How does an antibody grip a surface where flat aromatic rings sit among charged side chains? The target here, a YwqK family antitoxin from a toxin-antitoxin system of an uncultured Psychroserpens species, posed that problem. Its strands mixed tryptophan and leucine with arginine and lysine, while its loops carried both acids and bases. A binder had to cover greasy patches without leaving polar groups cut off from water and short of partners.

The target sequence was: MQSTGSFKDGKIVGQWTWFFKTGEPRGIGGFNDNEQKHGLWKRYHANGQLWDEGQFENGKKKGTWKVYSDAGELLKTQTFK

The starting antibody Fv was: VH: QVQLVQSGAEVKKPGASVKVSCKASGYTLTRFDIHWVRQAPGQGLEYMGWINPKKGNTNYAQKFQGRVTMTRDTSISTVYMEVRRLRSDDTAVYYCATLDHLGNVWGQGTLVTVSS VL: DIVMTQSPSSLSASVGDRVTITCRASQNIYGYLHWYQHEPGKAPKLLIYAAEDLQGGVTSRFSGSGSGTDFTLTISTLQPEDFATYYCLQMFALPYTFGGGTKVDIK

Structure prediction before any mutation:
Amino acid sequence: MQSTGSFKDGKIVGQWTWFFKTGEPRGIGGFNDNEQKHGLWKRYHANGQLWDEGQFENGKKKGTWKVYSDAGELLKTQTFK
Amino acid sequence: QVQLVQSGAEVKKPGASVKVSCKASGYTLTRFDIHWVRQAPGQGLEYMGWINPKKGNTNYAQKFQGRVTMTRDTSISTVYMEVRRLRSDDTAVYYCATLDHLGNVWGQGTLVTVSS
Amino acid sequence: DIVMTQSPSSLSASVGDRVTITCRASQNIYGYLHWYQHEPGKAPKLLIYAAEDLQGGVTSRFSGSGSGTDFTLTISTLQPEDFATYYCLQMFALPYTFGGGTKVDIK
Repeated sequence: MQSTGSFKDGKIVGQWTWFFKTGEPRGIGGFNDNEQKHGLWKRYHANGQLWDEGQFENGKKKGTWKVYSDAGELLKTQTFK
Repeated sequence: QVQLVQSGAEVKKPGASVKVSCKASGYTLTRFDIHWVRQAPGQGLEYMGWINPKKGNTNYAQKFQGRVTMTRDTSISTVYMEVRRLRSDDTAVYYCATLDHLGNVWGQGTLVTVSS
Repeated sequence: DIVMTQSPSSLSASVGDRVTITCRASQNIYGYLHWYQHEPGKAPKLLIYAAEDLQGGVTSRFSGSGSGTDFTLTISTLQPEDFATYYCLQMFALPYTFGGGTKVDIK
């Protein structure tokens, strides 16, 4: 299983988790009722380190996003309006 | 200036070992994992594995497991890659690199020639 | 290991041509695919990361597309300096793996 989450009326909704084949989380995040990315999202490097995290609002990045190296070091902070 | 500077070319006989150094300058070595990639003559790029310079943990592609060792010395901002029991098909240019798009830096390459 | 099948292995084209190079993964790698340019005697150079994002400092003549298993690098208007070998690299699963390369010769 590469992902787990919920459907409503055949549409992707709510919190979803995606996985590497090793079982480690690849990505975690939610969707609004229109199947757009919404809320806190995280993605991971293949080695298990956090890659980036931030907020989506109705499919668009919002607020502060942080990007990390494969060694776990904060590389970049970017703000979206 | 941010760079990775590798040790010079080496000529080795089959059965010997080679240890290539990779020194970071212009940035803190522990900021990225260091990856190793090689290219044999007339061949494509081949991924070998990585080392986390802070923790010292490693991951090797299965082909190299048991023959390759990666180490680091953070006091001199340097990682090392050693290939043991060299064969003629280990002749290649060996690169160290950081592979993140926010820090994509490659060493100049080190030619290792394995011949009798 | 994830096998990356790159095609063509070589091609010849004229300056000004549109060139398309493809890479196919043996399994879904989503968008964890990167494109490199490699000139003999130099270190590889990152062109496109995450399938479609142009690396800083790289000319916009290069573009990437695709997700899942099928990916494309496009050079919109081939220039003499684009003579090189191009590689895709998947970074979805360890060990990372390169495609076999596409050598682009300028006629």

Every structure and binding effect described here was computed, and none was measured. Numbering runs sequentially along each chain, and antibody residues carry the label VH or VL. Each round tried one swap on the current lead, the best design up to that point.

Round 1 tried VL Leu94Asn, which, according to the structural model, sharply decreased binding. The leucine, in CDR-L3, had rested against the target's loop residues Ala46 and Asn47. With asparagine, the complex could not be modelled reliably. Losing a nonpolar contact was a plausible cause, though there was no trustworthy structure to check. Leucine stayed.

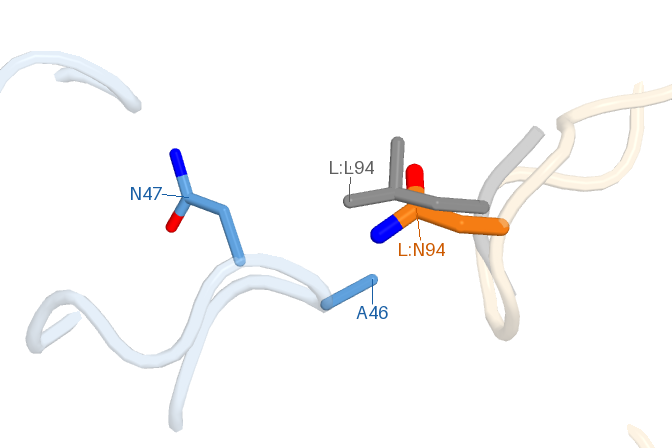
VL Leu94Asn beside target Ala46 and Asn47, with the old side chain in gray, the new one in orange and target residues in blue. The close-ups each come from a single predicted structure, whose polar contacts are dashed; the description keeps to bonds found in a majority of the models.

In round 2, the predicted interaction of the VL Leu94Met variant lost strength against the current lead. Methionine kept the position greasy and cost less than asparagine, but again no dependable binding arrangement emerged. The patch at target Ala46 and Asn47 may have suited leucine's compact, branched shape as well as its hydrophobicity.

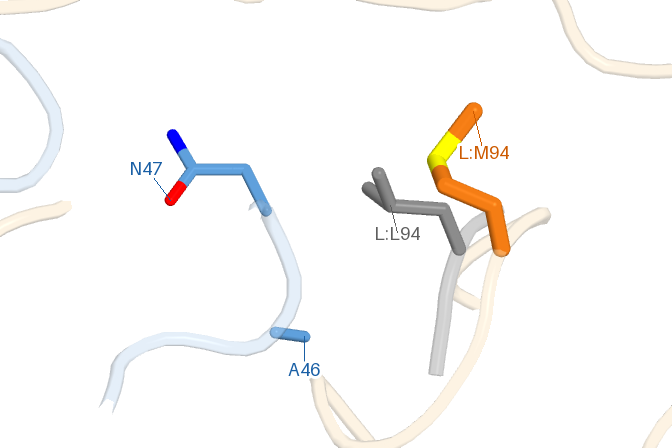
VL Leu94Met with target Ala46 and Asn47.

The prediction for VL Ala93Glu, in round 3, placed it far above the current lead. This CDR-L3 alanine had only grazed target Ala46, whereas glutamate formed a salt bridge with target Lys21. Next door, the backbone of VL Phe92 gained a hydrogen bond to target Arg26. Giving a nearly idle position the reach and charge to meet a lysine probably drove the gain, and the swap was carried forward.

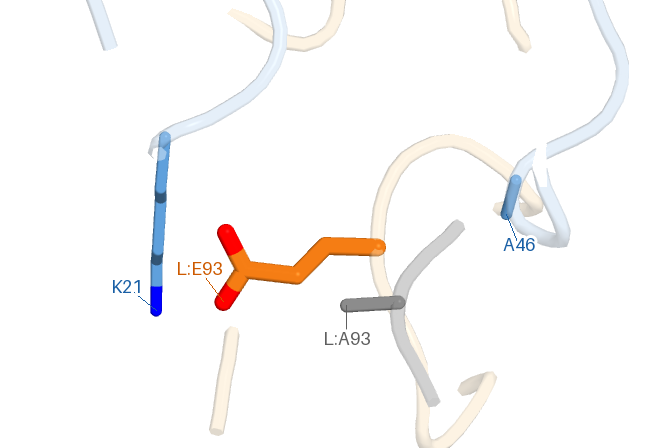
VL Ala93Glu with target Lys21 and Ala46.

Round 4 brought VH His35Lys, which on this prediction would leave binding about the same. The CDR-H1 histidine's hydrogen bond to target Asp70 became a salt bridge. Charged groups are costly to pull out of water, which may have cancelled the added attraction. The lead kept histidine.

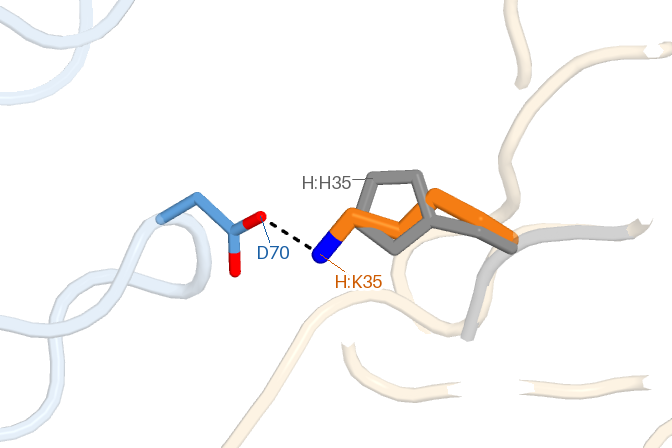
VH His35Lys with target Asp70, the old binder laid onto the new pose.

For round 5's VL Gln27Lys, the computed call was worse. Neither glutamine nor lysine held a steady contact with the target from this CDR-L1 position, so the contacts did not explain the loss. The swap was dropped.

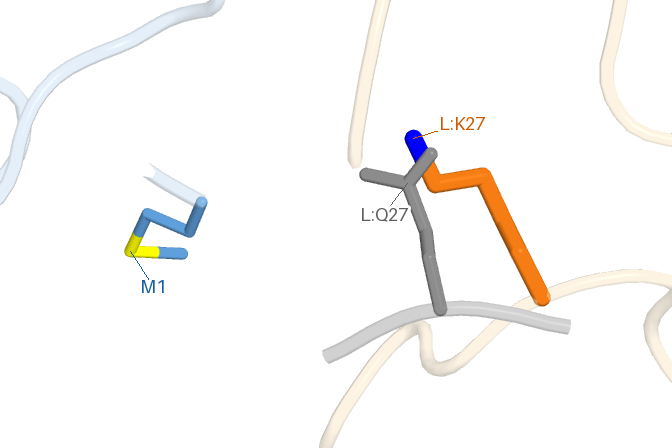
VL Gln27Lys with target Met1.

For VH Asn52Ala, in round 6, predicted binding was much lower. The CDR-H2 asparagine had merely brushed target Ala71, and alanine made no lasting contact. VH Asp33 lost its packing against Ala71, while VH Arg31 gained a salt bridge to target Glu73. The asparagine may have helped position its neighbours, since its own slight contact hardly accounted for so large a drop.

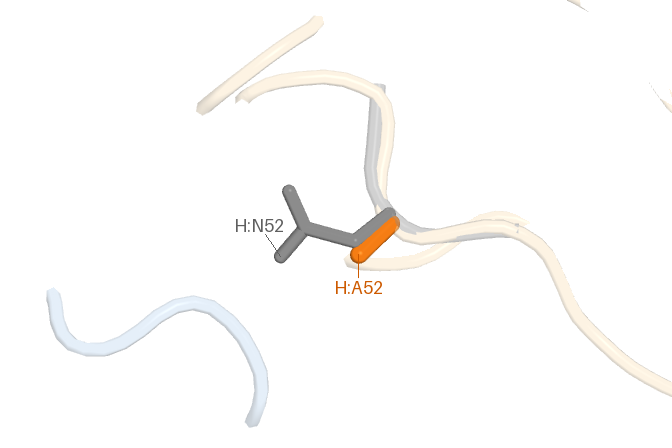
VH Asn52Ala, with the old binder laid onto the new pose.

According to the model, round 7's VH Phe32Tyr decreased binding. Both rings lay against target Ser69 and Leu75 from CDR-H1, and the added hydroxyl found no hydrogen bond on the target. The unchanged contacts offered no clear reason for the decline, and phenylalanine remained.

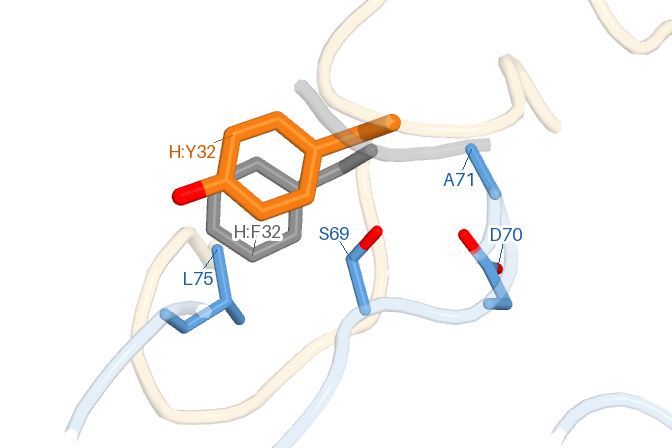
VH Phe32Tyr with target Ser69, Asp70, Ala71 and Leu75.

In round 8, the modelled interaction of the VL Tyr30Phe variant gained strength over the current lead. In that lead, the CDR-L1 tyrosine had touched target Met1, Ser3 and Trp18; phenylalanine touched Gln2, Ser3 and Trp18. Elsewhere, VH Arg31 gained a salt bridge with target Glu73, and VL Tyr32 a hydrogen bond to target Arg26. Shedding the hydroxyl may have let the ring settle better, though the benefit could also have come from those other contacts. This swap joined VL Ala93Glu in the lead.

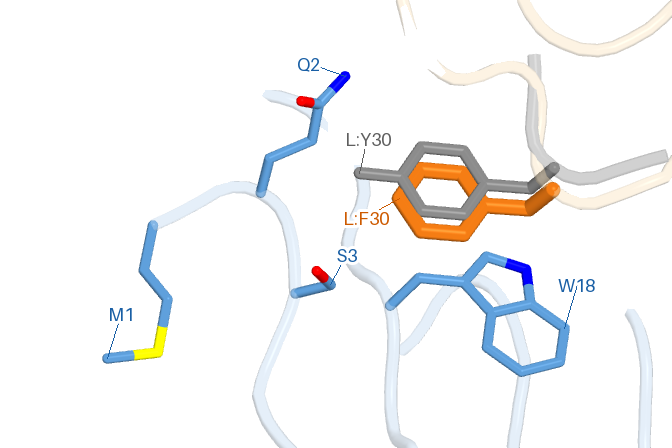
VL Tyr30Phe with target Met1, Gln2, Ser3 and Trp18.

Round 9's calculation placed VH Asp100Gly roughly level with the current lead. The CDR-H3 aspartate had packed against target Ser69 and hydrogen-bonded to the backbone of target Asp70, but it also sat near that residue's negative charge. Glycine gave up the contacts and the repulsion together, perhaps an even trade. Aspartate was retained.

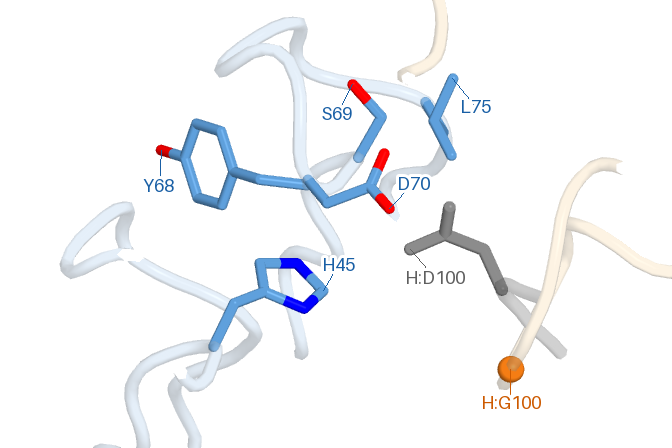
VH Asp100Gly with target His45, Tyr68, Ser69, Asp70 and Leu75.

On the round 10 prediction, VL Tyr96Met would make binding weaker. The CDR-L3 tyrosine had leaned on target Ala46, and methionine kept no consistent contact. A broad, rigid ring was probably better than a flexible chain at staying against so small a side chain, and the lead kept it.

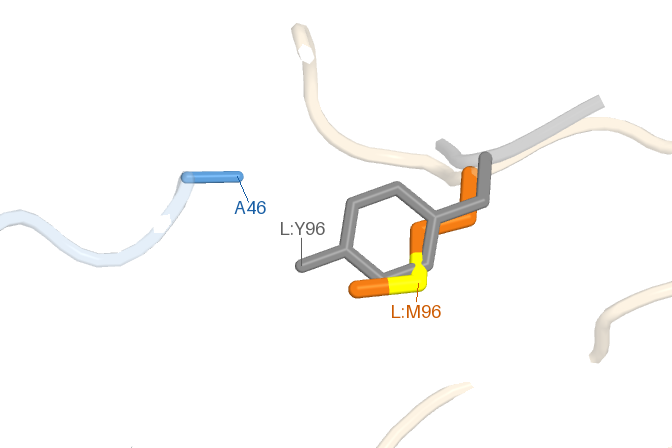
VL Tyr96Met with target Ala46.

Round 11 tried VH Leu102Val, and the computed call was better. From CDR-H3, valine met the same target residues as leucine had: Val67, Leu75 and Lys76. VH Asp100 picked up packing against Leu75, while VL Tyr32 lost the hydrogen bond to target Arg26 gained in round 8. The shorter side chain may have let the loop fit more snugly against this largely nonpolar patch. Valine went into the lead.

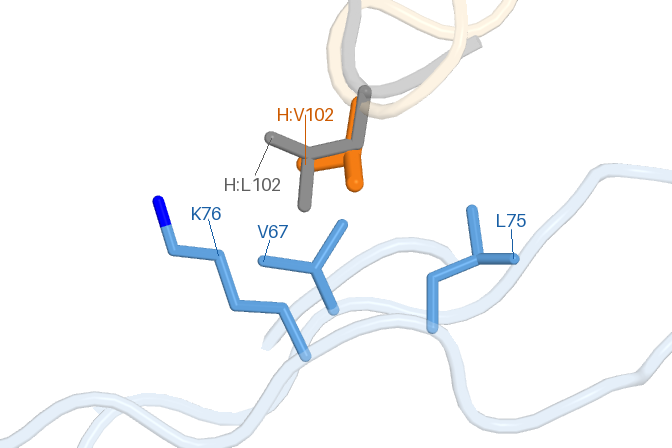
VH Leu102Val with target Val67, Leu75 and Lys76.

For VL Leu94Phe, in round 12, expected binding was lower. Leucine had been touching target Ala46, but the larger ring found no stable contact. VH Asp33 also slipped off target Ala71, although VL Tyr32 regained its bond to target Arg26. With polar, flexible and aromatic replacements all falling short, leucine's particular size and shape seemed to matter.

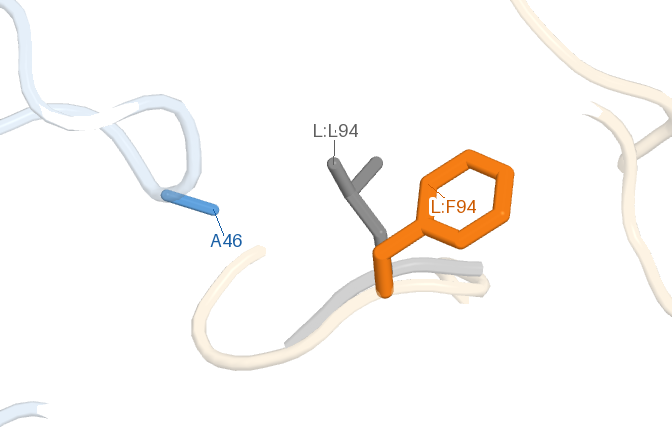
VL Leu94Phe with target Ala46.

In round 13, VL Tyr49Leu greatly decreased binding in the structural model. This framework tyrosine had hydrogen-bonded to target Lys61; leucine, with no hydroxyl, sat against target Trp51 instead. On the other chain, VH Asp33 lost target Ala71, and VH Asp100 lost both its packing with target Ser69 and its bond to the Asp70 backbone. The tyrosine may therefore have helped set the angle of the whole Fv, and it stayed.

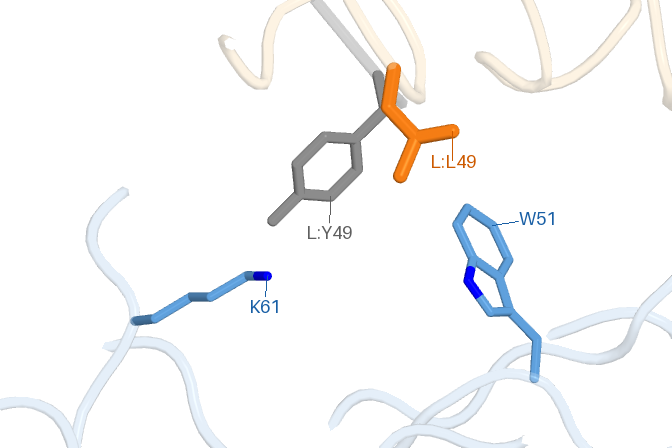
VL Tyr49Leu with target Trp51 and Lys61.

Round 14's VL Tyr32Phe variant lost a great deal of predicted strength against the current lead. The CDR-L1 tyrosine had nestled among target Trp18, Arg26 and Trp51, hydrogen-bonding to Trp18 and to the backbone of Arg26. Phenylalanine packed against target Arg26, Arg43 and Trp51 but made neither bond. The same chemical change had helped at VL position 30; the likely difference was that this hydroxyl had partners on the target.

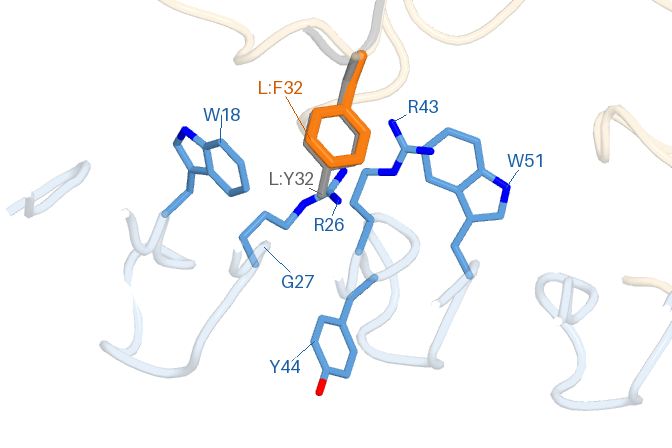
VL Tyr32Phe with target Trp18, Arg26, Gly27, Arg43, Tyr44 and Trp51.

Modelling of VH Asp33His, in round 15, placed it about level with the current lead. Both CDR-H1 residues packed against target Asp70 and Ala71 and bonded to Asp70 through their own backbone. Histidine gave up a hydrogen bond to target Asn47, but added one to the Asp70 backbone and removed a pairing of like charges. Those effects apparently balanced, and the lead was unchanged.

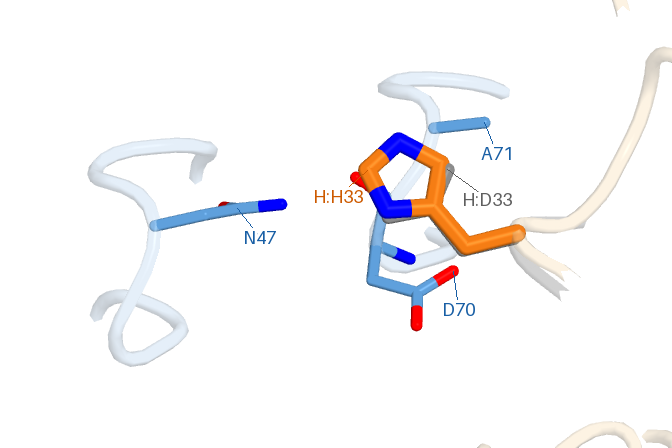
VH Asp33His with target Asn47, Asp70 and Ala71.

Round 16 repeated VH Phe32Tyr, which on this prediction would make little difference to binding. The ring again lay against target Ser69 and Leu75. VH Arg31 gained contact with Leu75, while VL Tyr49 lost its bond to target Lys61. The swap had been harmful in round 7, so its effect may have depended on the surrounding design. It was not adopted.

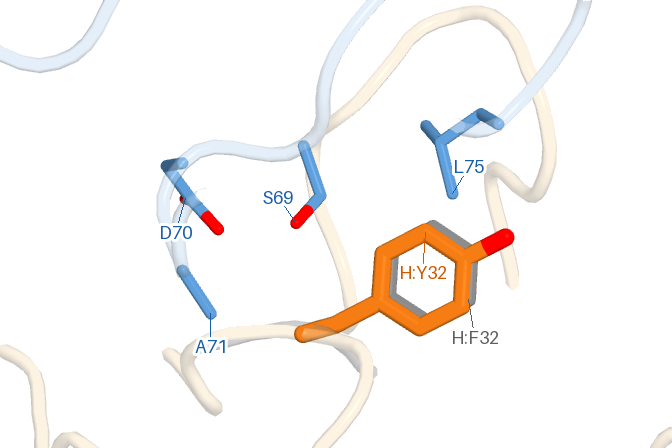
VH Phe32Tyr beside target Ser69, Asp70, Ala71 and Leu75.

For round 17's VL Tyr32Val, the computed call was far worse. Valine kept none of the tyrosine's hydrogen bonds or packing around target Trp18, Arg26 and Trp51. In addition, VH His101 lost target Trp51, and VL Phe30 lost target Gln2 and Ser3. Together with round 14, this suggested that the site needed a hydroxyl held out on a ring, and that nearby contacts depended on the position being filled.

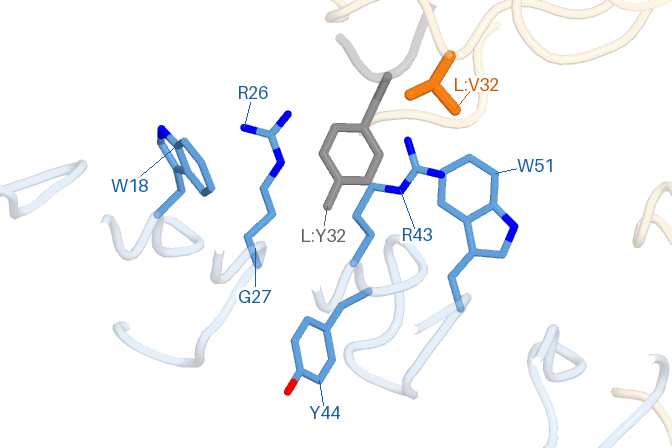
VL Tyr32Val with target Trp18, Arg26, Gly27, Arg43, Tyr44 and Trp51.

For VH Asn52Tyr, in round 18, predicted binding was much lower. Tyrosine packed against target Ala71, which asparagine had only skimmed. New contacts also appeared between VL Tyr32 and target Arg43 and between VL His34 and target Trp51, along with a salt bridge from VL Asp53 to target Lys61. However, VH Asp33 lost Ala71, and VH Asp100 lost target Ser69 and the Asp70 backbone. Both a smaller and a larger replacement had now loosened the hold on this target loop, hinting at a structural role for the asparagine, which stayed.

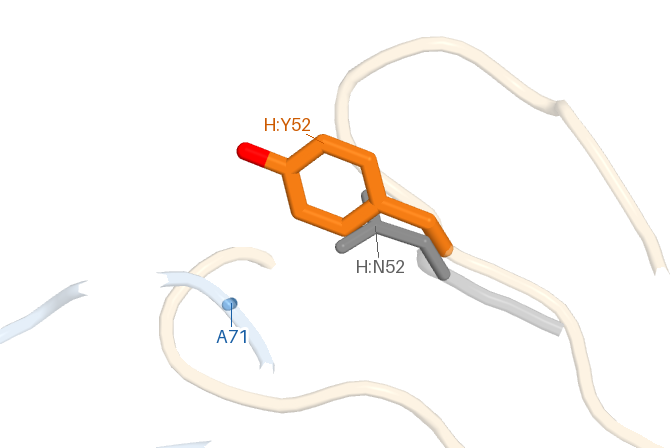
VH Asn52Tyr with target Ala71.

The best design overall was the lead from round 11, carrying VL Ala93Glu, VL Tyr30Phe and VH Leu102Val. It was predicted to bind far better than the start, and its interface was modelled with confidence.

Its sequence was: VH: QVQLVQSGAEVKKPGASVKVSCKASGYTLTRFDIHWVRQAPGQGLEYMGWINPKKGNTNYAQKFQGRVTMTRDTSISTVYMEVRRLRSDDTAVYYCATLDHVGNVWGQGTLVTVSS VL: DIVMTQSPSSLSASVGDRVTITCRASQNIFGYLHWYQHEPGKAPKLLIYAAEDLQGGVTSRFSGSGSGTDFTLTISTLQPEDFATYYCLQMFELPYTFGGGTKVDIK

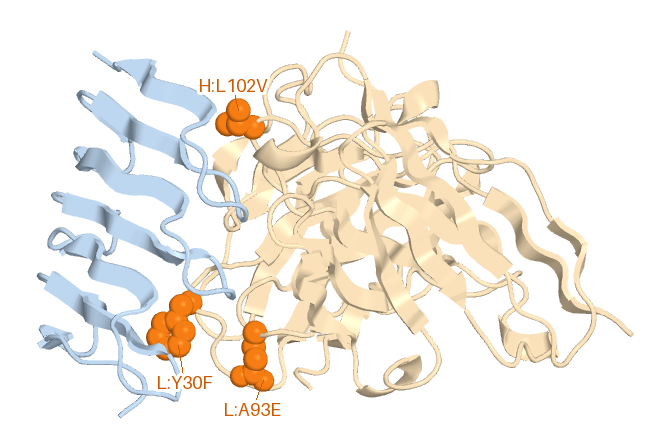
The whole final complex, with the target in pale blue, the binder in pale orange and the side chains that differ from the start as orange spheres.

So what did this target want? On VL, the predictions favored Tyr32 among target Trp18, Arg26 and Trp51, and Tyr49 facing target Lys61, each with its hydroxyl engaged. They favored an acid, VL Glu93, opposite target Lys21, and a plain ring, VL Phe30, against target Trp18. Target Ala46 was best covered by branched VL Leu94 and aromatic VL Tyr96.

On VH, they favored compact, nonpolar Val102 against target Val67, Leu75 and Lys76, along with Asn52, despite how little it touched. VH positions 33, 35 and 100, around target Asp70, each tolerated the one alternative tried, while VH Phe32 gained nothing from a hydroxyl.

The predictions argued against removing hydrogen-bonded tyrosines, replacing VL Leu94 or VH Asn52, and putting lysine at VL position 27. They also gave reason to distrust swaps that added a contact in one place while loosening the VH grip on the target loop from Ser69 to Ala71.